Design review of a minibinder against a subtilisin inhibitor domain

A loop tyrosine, flanked by an asparagine and several threonines, was the landmark of this site on the subtilisin inhibitor domain-containing protein from Amycolatopsis acidiphila. The structures and outcomes described here were all computed, and none was checked by experiment.

Target sequence: MVVLPHAASAAEPEQALVHASPQNDCKLNVRAGADVGSTLLATLSCTNYTTCVSATDVPCGPYATGGVYTCVGSDGKQLTDNRWAEVAWRAPQKSYVAVGCAVFRA

Starting binder, 88 residues: SKLEKLIKALMKLIGKESPDKYAKIIVNELKKEYLEKGLVSRAKAIQMTHELLQDAKEAKKSKKDKAFIEKLMEAVTKRIDKWFKENQ

Modelled complex:
Amino acid sequence: MVVLPHAASAAEPEQALVHASPQNDCKLNVRAGADVGSTLLATLSCTNYTTCVSATDVPCGPYATGGVYTCVGSDGKQLTDNRWAEVAWRAPQKSYVAVGCAVFRA
Amino acid sequence: SKLEKLIKALMKLIGKESPDKYAKIIVNELKKEYLEKGLVSRAKAIQMTHELLQDAKEAKKSKKDKAFIEKLMEAVTKRIDKWFKENQ
């Protein structure tokens, strides 16, 4: 419960945690830009987390449109997508993960 | 930081104790340096410890040591979550 007496919408968004999915072999690349060709900064695991830069209703949103990537999506099927999320890995350097390949946790 | 120095020291002794025991030591220092002072959120506390542990994992050559550090990341996360539940 928020301490302040405010009739807010359902819940105030918090920065989500980001980690790899088991469906993608527990690997999630963190890159310096929104593209698979960008410098690889780190590879997260299913137990190794970073955080989203923004706290929004859409986890890690708003997304940037960037390079196309392919991975296993949340429904367990192959996904081709171009949405990227900015994460705070070693901020203030800019870093991104491929949205469709990531797992977000509150 | 004291947290970074502690983690480096523990990684020289990897395998001497369980991941959970090392997680307790790490989180106790995190509490003293950051959490009890209100300096970081739950998400930030998890991220910063994971950055340090990822550095340690990348420095290890053996798959056994890397796997130990993965279990340590999980244990640290659970203990940070517990602290915030108990102190919120």

The binder met the target with its third and fourth helices. Binder Ile46, His50 and Thr77 gathered around the tyrosine, Tyr49, while binder Gln47 and Glu70 hydrogen-bonded to nearby hydroxyl groups. Binder Glu51, Gln54 and Asp55 faced a second target loop carrying Trp89 and Arg90. Each variant was made from the best design so far, called the parent, and judged against it.

For the swap of Met73 to Phe, the prediction was binding about level with the parent. On helix 4, methionine had rested against target Asn48, and the larger ring reached Thr47 as well. Elsewhere, binder Gln47 lost hydrogen bonds to target Thr50 and the Thr51 backbone, which may have offset the added packing. The parent stayed.

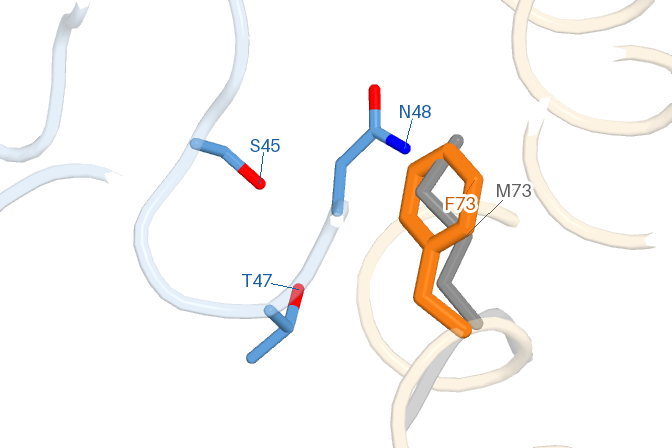
Met73 to Phe beside target Thr47 and Asn48, with the old side chain in gray, the new one in orange and target residues in blue. Throughout, dashed lines are the polar contacts of just the one model drawn; the description keeps to bonds found in a majority of the models.

With Ala43 to Gly, Gln47 to Glu and Asp55 to Glu together on helix 3, modelled binding appeared greatly diminished. Ala43 had touched target Thr51, Gln47 had hydrogen-bonded to Thr50, Thr51 and the Ala88 backbone, and Asp55 had formed a salt bridge with target Arg90. The variant could not be placed reliably. Glycine tends to loosen helices and glutamate lacks an amide donor, but no single swap could be blamed.

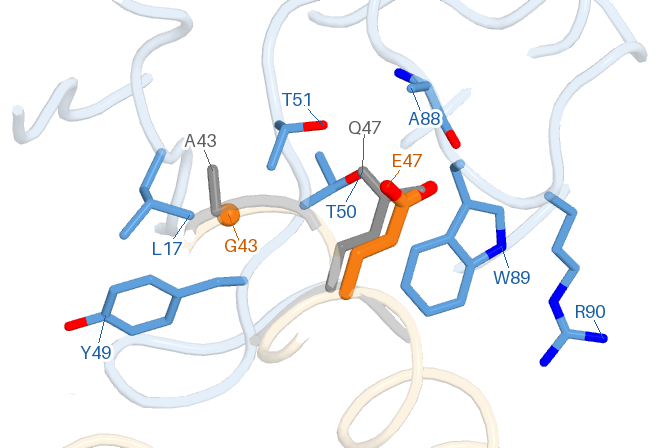
Gln47 to Glu and Ala43 to Gly, overlaid on the parent's pose near target Thr50, Thr51 and Ala88.

Assessed with Arg42 to Ile, the binder underperformed the parent in the prediction. This helix 3 arginine had hydrogen-bonded to the backbone of target Ala106, while lying close to the like charge of target Arg105. Isoleucine left the binding geometry uncertain, suggesting that the long polar side chain was worth more than any relief from repulsion.

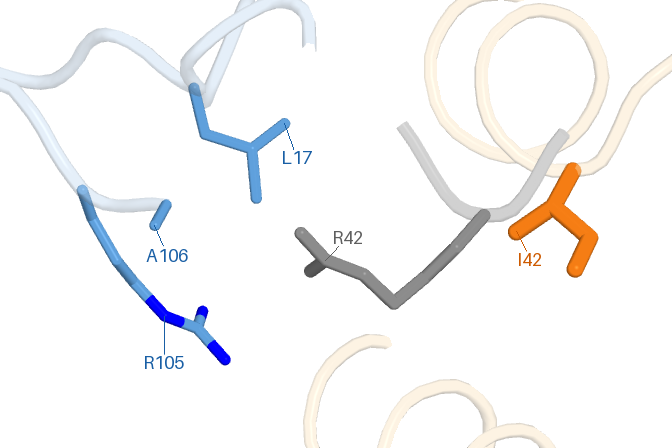
Arg42 to Ile, overlaid on the parent's pose near target Arg105 and Ala106.

The Gln47 to Asn variant was predicted to gain affinity. The shorter amide kept the hydrogen bonds to target Thr50 and Thr51 and still touched Ala88, giving up the Ala88 backbone bond and the packing against Thr51. Target Arg105 was no longer close to binder Arg42, though it also lost its salt bridge to binder Asp81. Asparagine may have fitted the gap more comfortably while serving the same hydroxyls. This variant became the parent.

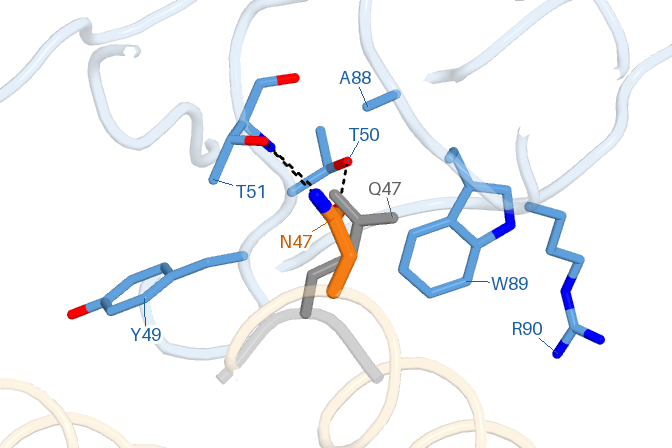
Gln47 to Asn among target Thr50, Thr51 and Ala88.

Taken together, Ile46 to Val, Gln54 to Leu and Met73 to Asn pushed computed binding sharply downward. In the parent, Ile46 lay against target Leu17 and Met73 against Thr47 and Asn48, while Gln54 touched Asn48 and Trp89 and hydrogen-bonded to the Thr43 backbone. No dependable complex emerged. The swaps removed both nonpolar bulk and a hydrogen-bonding group, and their effects could not be separated.

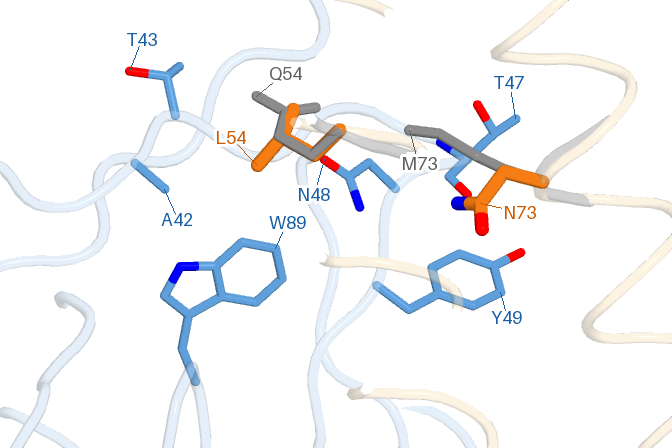
Gln54 to Leu and Met73 to Asn, overlaid on the parent's pose near target Thr43, Asn48 and Trp89.

For Glu51 to Gln, the prediction was much weaker binding than the parent's. Glu51, on helix 3, had lain against target Trp89 and Arg90, with hydrogen bonds to Arg90 involving the backbone on either side. Glutamine has nearly the same shape, yet gave no trustworthy placement. The negative charge probably mattered beside the arginine, although no salt bridge had been assigned to this pair.

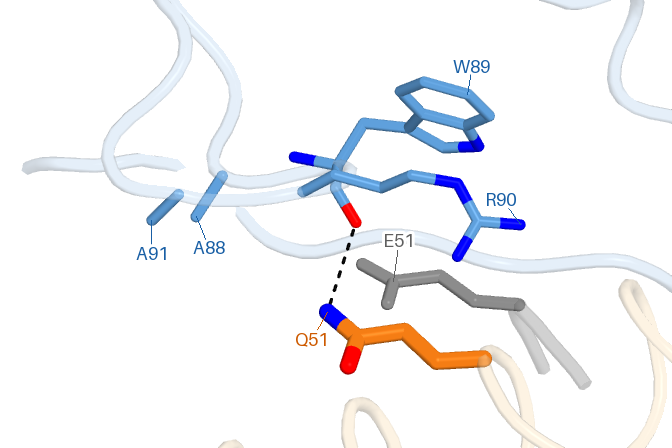
Glu51 to Gln beside target Trp89 and Arg90.

In the presence of His50 to Asn, predicted binding appeared severely reduced. The histidine had extended from helix 3 to cover target Asn48 and Tyr49, hydrogen-bonding to the former and to the backbone of the latter. The variant had no well-defined position on the target. Asparagine can make similar hydrogen bonds, so the ring's packing may have been what this parent could not spare.

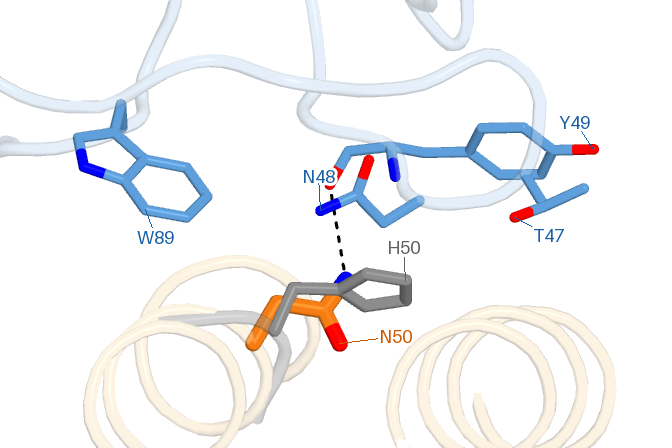
His50 to Asn beside target Asn48 and Tyr49.

Assessed with Arg42 to Tyr, Glu51 to Asp and Glu70 to Ala, the modelled binder fell far short of the parent. In that parent, Arg42 formed a salt bridge with target Glu14 and hydrogen-bonded to the Gln15 backbone. Glu51 met target Trp89 and Arg90, and Glu70, on helix 4, bonded to target Ser45 and Thr47. With these separate polar patches disturbed at once, no credible arrangement was found and the cause remained unassigned.

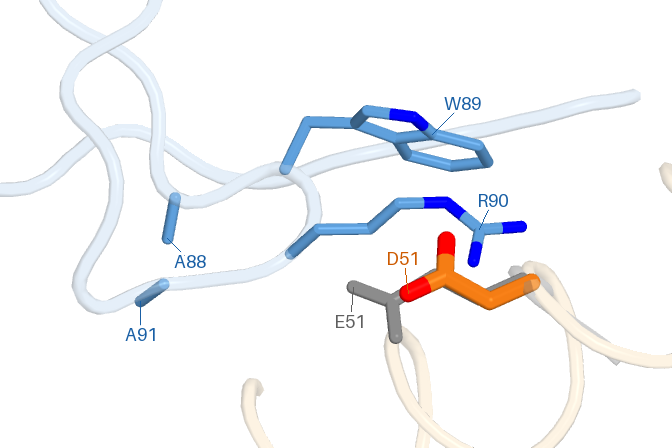
Glu51 to Asp, overlaid on the parent's pose near target Trp89 and Arg90.

The variant combining Asn47 to Tyr, Glu51 to Gln and Lys57 to Thr was expected to lose a great deal of affinity. Its placement was unreliable. A bulky ring replaced the amide that had bonded to target Thr50 and Thr51, whereas Lys57, farther along helix 3, had only grazed target Ser45. Glu51 to Gln had already been costly alone, so little could be concluded about the other swaps.

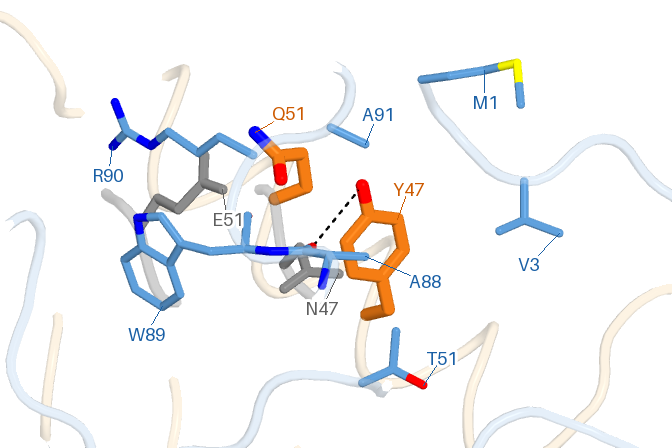
Asn47 to Tyr and Glu51 to Gln near target Thr51, Trp89 and Arg90.

Arg42 to Lys moved predicted binding downward. Lysine kept the charge but lost the links to target Glu14 and Gln15, and sat near the positive target Arg105. Binder Asp81 regained its salt bridge to that arginine, while binder Glu51 lost a backbone hydrogen bond to target Arg90 and binder Gln54 lost its Thr43 bond and Asn48 packing. Arginine's reach and branched hydrogen-bonding tip seemed to offer something that charge alone did not.

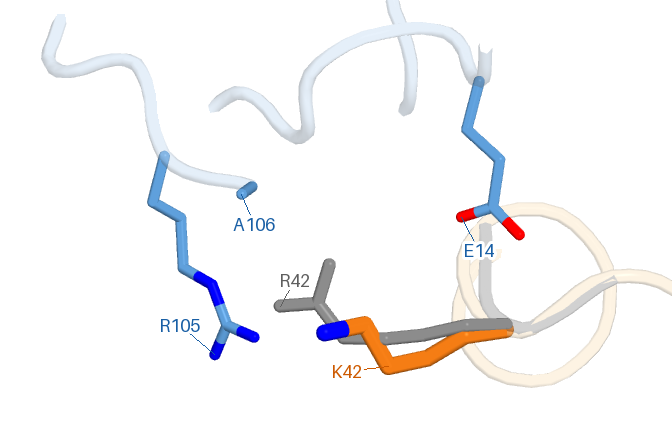
Arg42 to Lys near target Glu14 and Arg105, with the parent overlaid on the variant's pose.

For Thr77 to Ile, the computed verdict was greatly weakened binding. The helix 4 threonine had rested against target Tyr49, and the variant yielded no secure model of the complex. Isoleucine might seem a natural partner for an aromatic ring, and the contacts did not explain the loss. Crowding and removal of the hydroxyl were both possible causes.

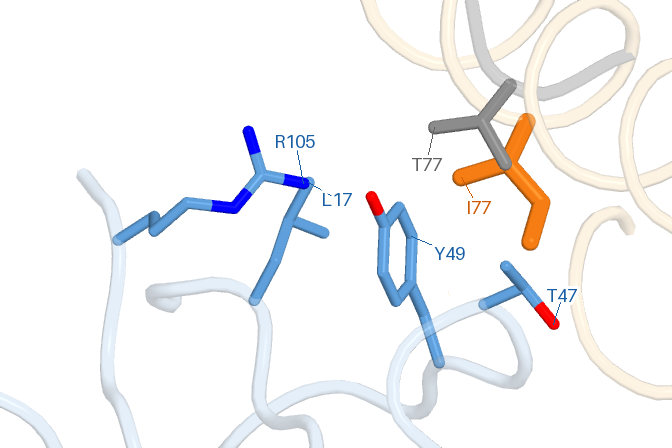
Thr77 to Ile beside target Tyr49 and Leu17.

With Glu74 to Asn in place, modelled binding appeared much poorer. Glu74 had reached from helix 4 to lie against target Thr47 and hydrogen-bond to Tyr49. Where the variant sat was uncertain. The shorter, neutral asparagine may have been unable to span the same distance or to accept as strong a hydrogen bond from the tyrosine.

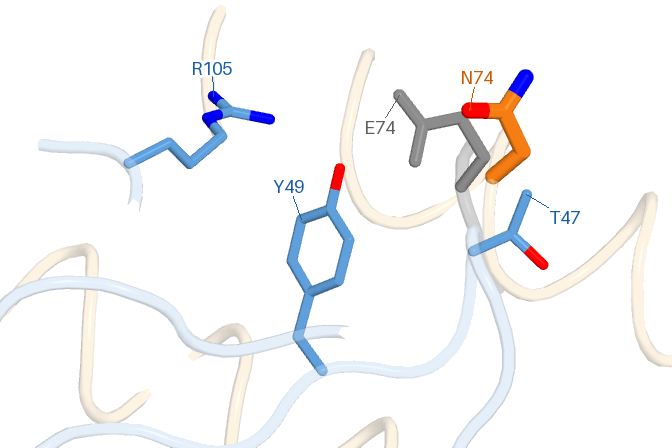
Glu74 to Asn near target Thr47, Tyr49 and Arg105.

Assessed with Glu4 to Lys, His50 to Asn and Met73 to Phe, the binder was predicted to outperform the parent. Position 4, on helix 1, made no lasting target contact in either form. Asn50 kept only the bond to the target Tyr49 backbone, and Phe73 covered target Thr47 and Asn48 as methionine had. Binder Ile46 shifted from target Leu17 to Thr51, binder Thr77 picked up Leu17, and binder Glu51 and Gln54 lost some hydrogen bonding.

Separately, Asn50 had been very harmful and Phe73 neutral in the starting design. Both positions bordered target Asn48, so the new ring may have compensated for the lost one, although the contacts alone did not account for the gain. All three swaps were carried forward.

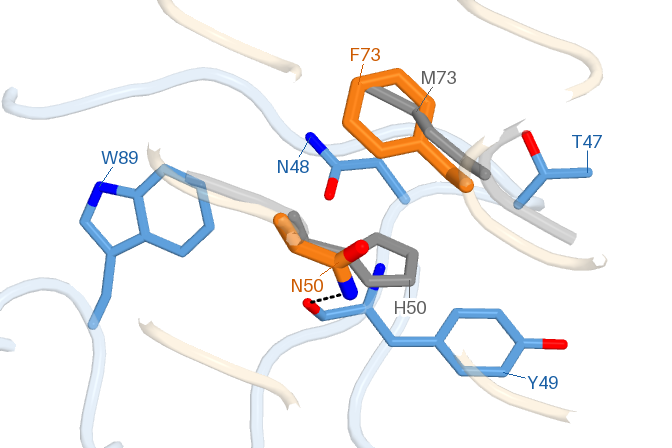
His50 to Asn and Met73 to Phe around target Thr47, Asn48 and Tyr49.

The Asn50 to Ser variant was predicted to keep roughly the affinity of the new parent. Serine preserved the hydrogen bond to the target Tyr49 backbone, while binder Thr77 slipped away from target Leu17. A small polar side chain apparently sufficed in this background. Asn50 was retained.

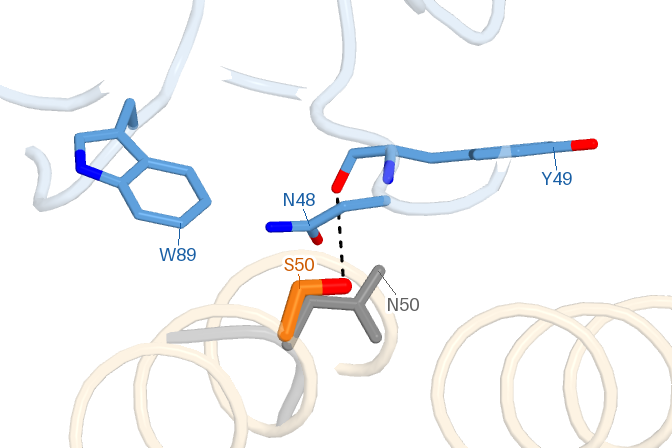
Asn50 to Ser beside target Asn48 and Tyr49.

On its own, Arg42 to Tyr drove computed binding steeply downward. The parent's arginine had engaged target Glu14 and the Gln15 backbone, and without it no convincing complex was obtained. A rigid, neutral ring could not reproduce the salt bridge. Alongside the isoleucine and lysine results, this pointed to a preference for arginine itself.

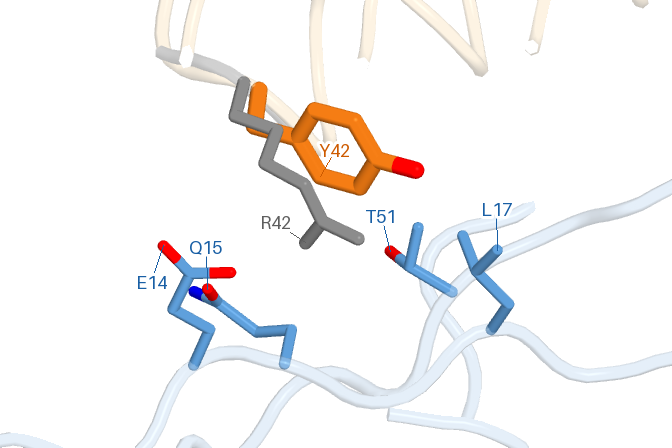
Arg42 to Tyr, overlaid on the parent's pose near target Glu14 and Gln15.

For Phe73 to Met, the prediction was far weaker binding. The ring had lain over target Thr47 and Asn48, and the reverted binder could not be positioned with any certainty. This swap isolated Phe73 as necessary to the earlier combined gain. Methionine had served alongside binder His50 but fared badly both times it accompanied Asn50, supporting the idea that one of these positions needed a ring.

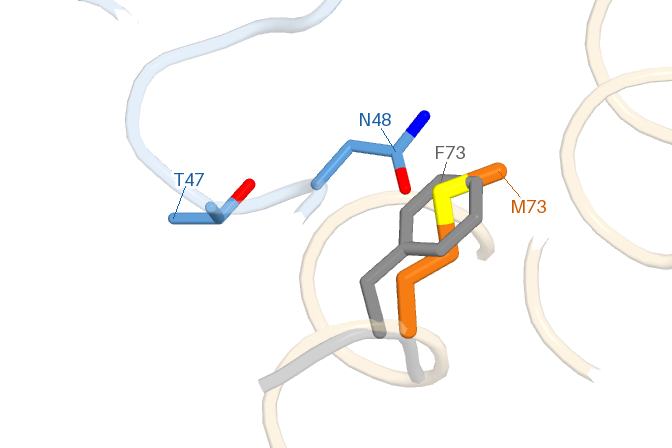
Phe73 to Met beside target Thr47 and Asn48.

In the presence of Gln54 to His, predicted binding appeared greatly enhanced. Like the parent's glutamine, the helix 3 histidine hydrogen-bonded to target Asn48 and leaned on Trp89. The new contacts arose nearby: binder Ile46 recovered target Leu17, and binder Asn50 added a hydrogen bond to Asn48 and packing against Tyr49. The flat, less flexible imidazole may have seated the helix better between the two target loops. The swap was kept.

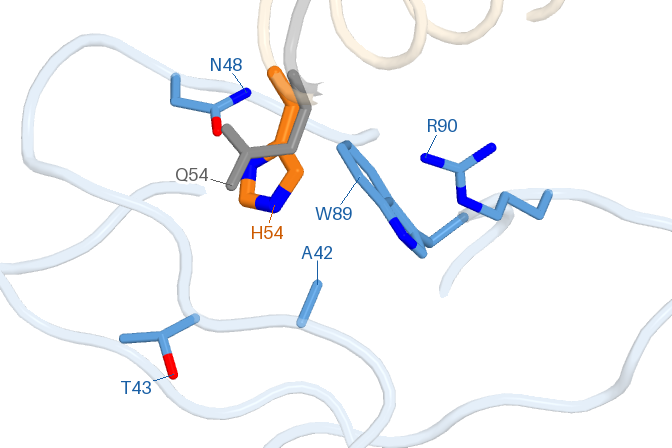
Gln54 to His beside target Asn48 and Trp89.

That variant was the best overall, with a confidently modelled interface and far better predicted binding than the start. It carried Glu4 to Lys, Gln47 to Asn, His50 to Asn, Gln54 to His and Met73 to Phe.

Final binder: SKLKKLIKALMKLIGKESPDKYAKIIVNELKKEYLEKGLVSRAKAINMTNELLHDAKEAKKSKKDKAFIEKLFEAVTKRIDKWFKENQ

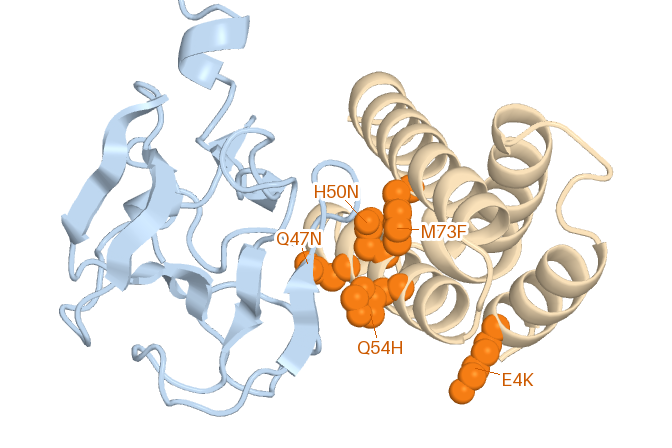
The final complex, with the target in pale blue, the binder in pale orange and side chains that differ from the start as orange spheres.

The predictions favored a binder that met the target's Thr47 to Thr51 loop with compact hydrogen-bonding groups backed by rings. On the binder, that meant asparagine at 47 for target Thr50 and Thr51, histidine at 54 between target Asn48 and Trp89, and a small polar residue at 50, provided phenylalanine occupied 73. Around this core they favored binder Arg42 facing target Glu14, Glu51 against Trp89 and Arg90, Glu74 reaching Tyr49 and Arg105, and Thr77 beside Tyr49. Binder Ala43 and Ile46 supplied nonpolar packing and Asp55 and Glu70 polar contacts, but these were only changed in groups, as was position 4, so their individual worth remained open.

The predictions argued against replacing binder Arg42, even with lysine, against neutral amides at 51 or 74, and against isoleucine at 77. They also disfavored pairing Asn50 with Met73, two binder positions that were best chosen together.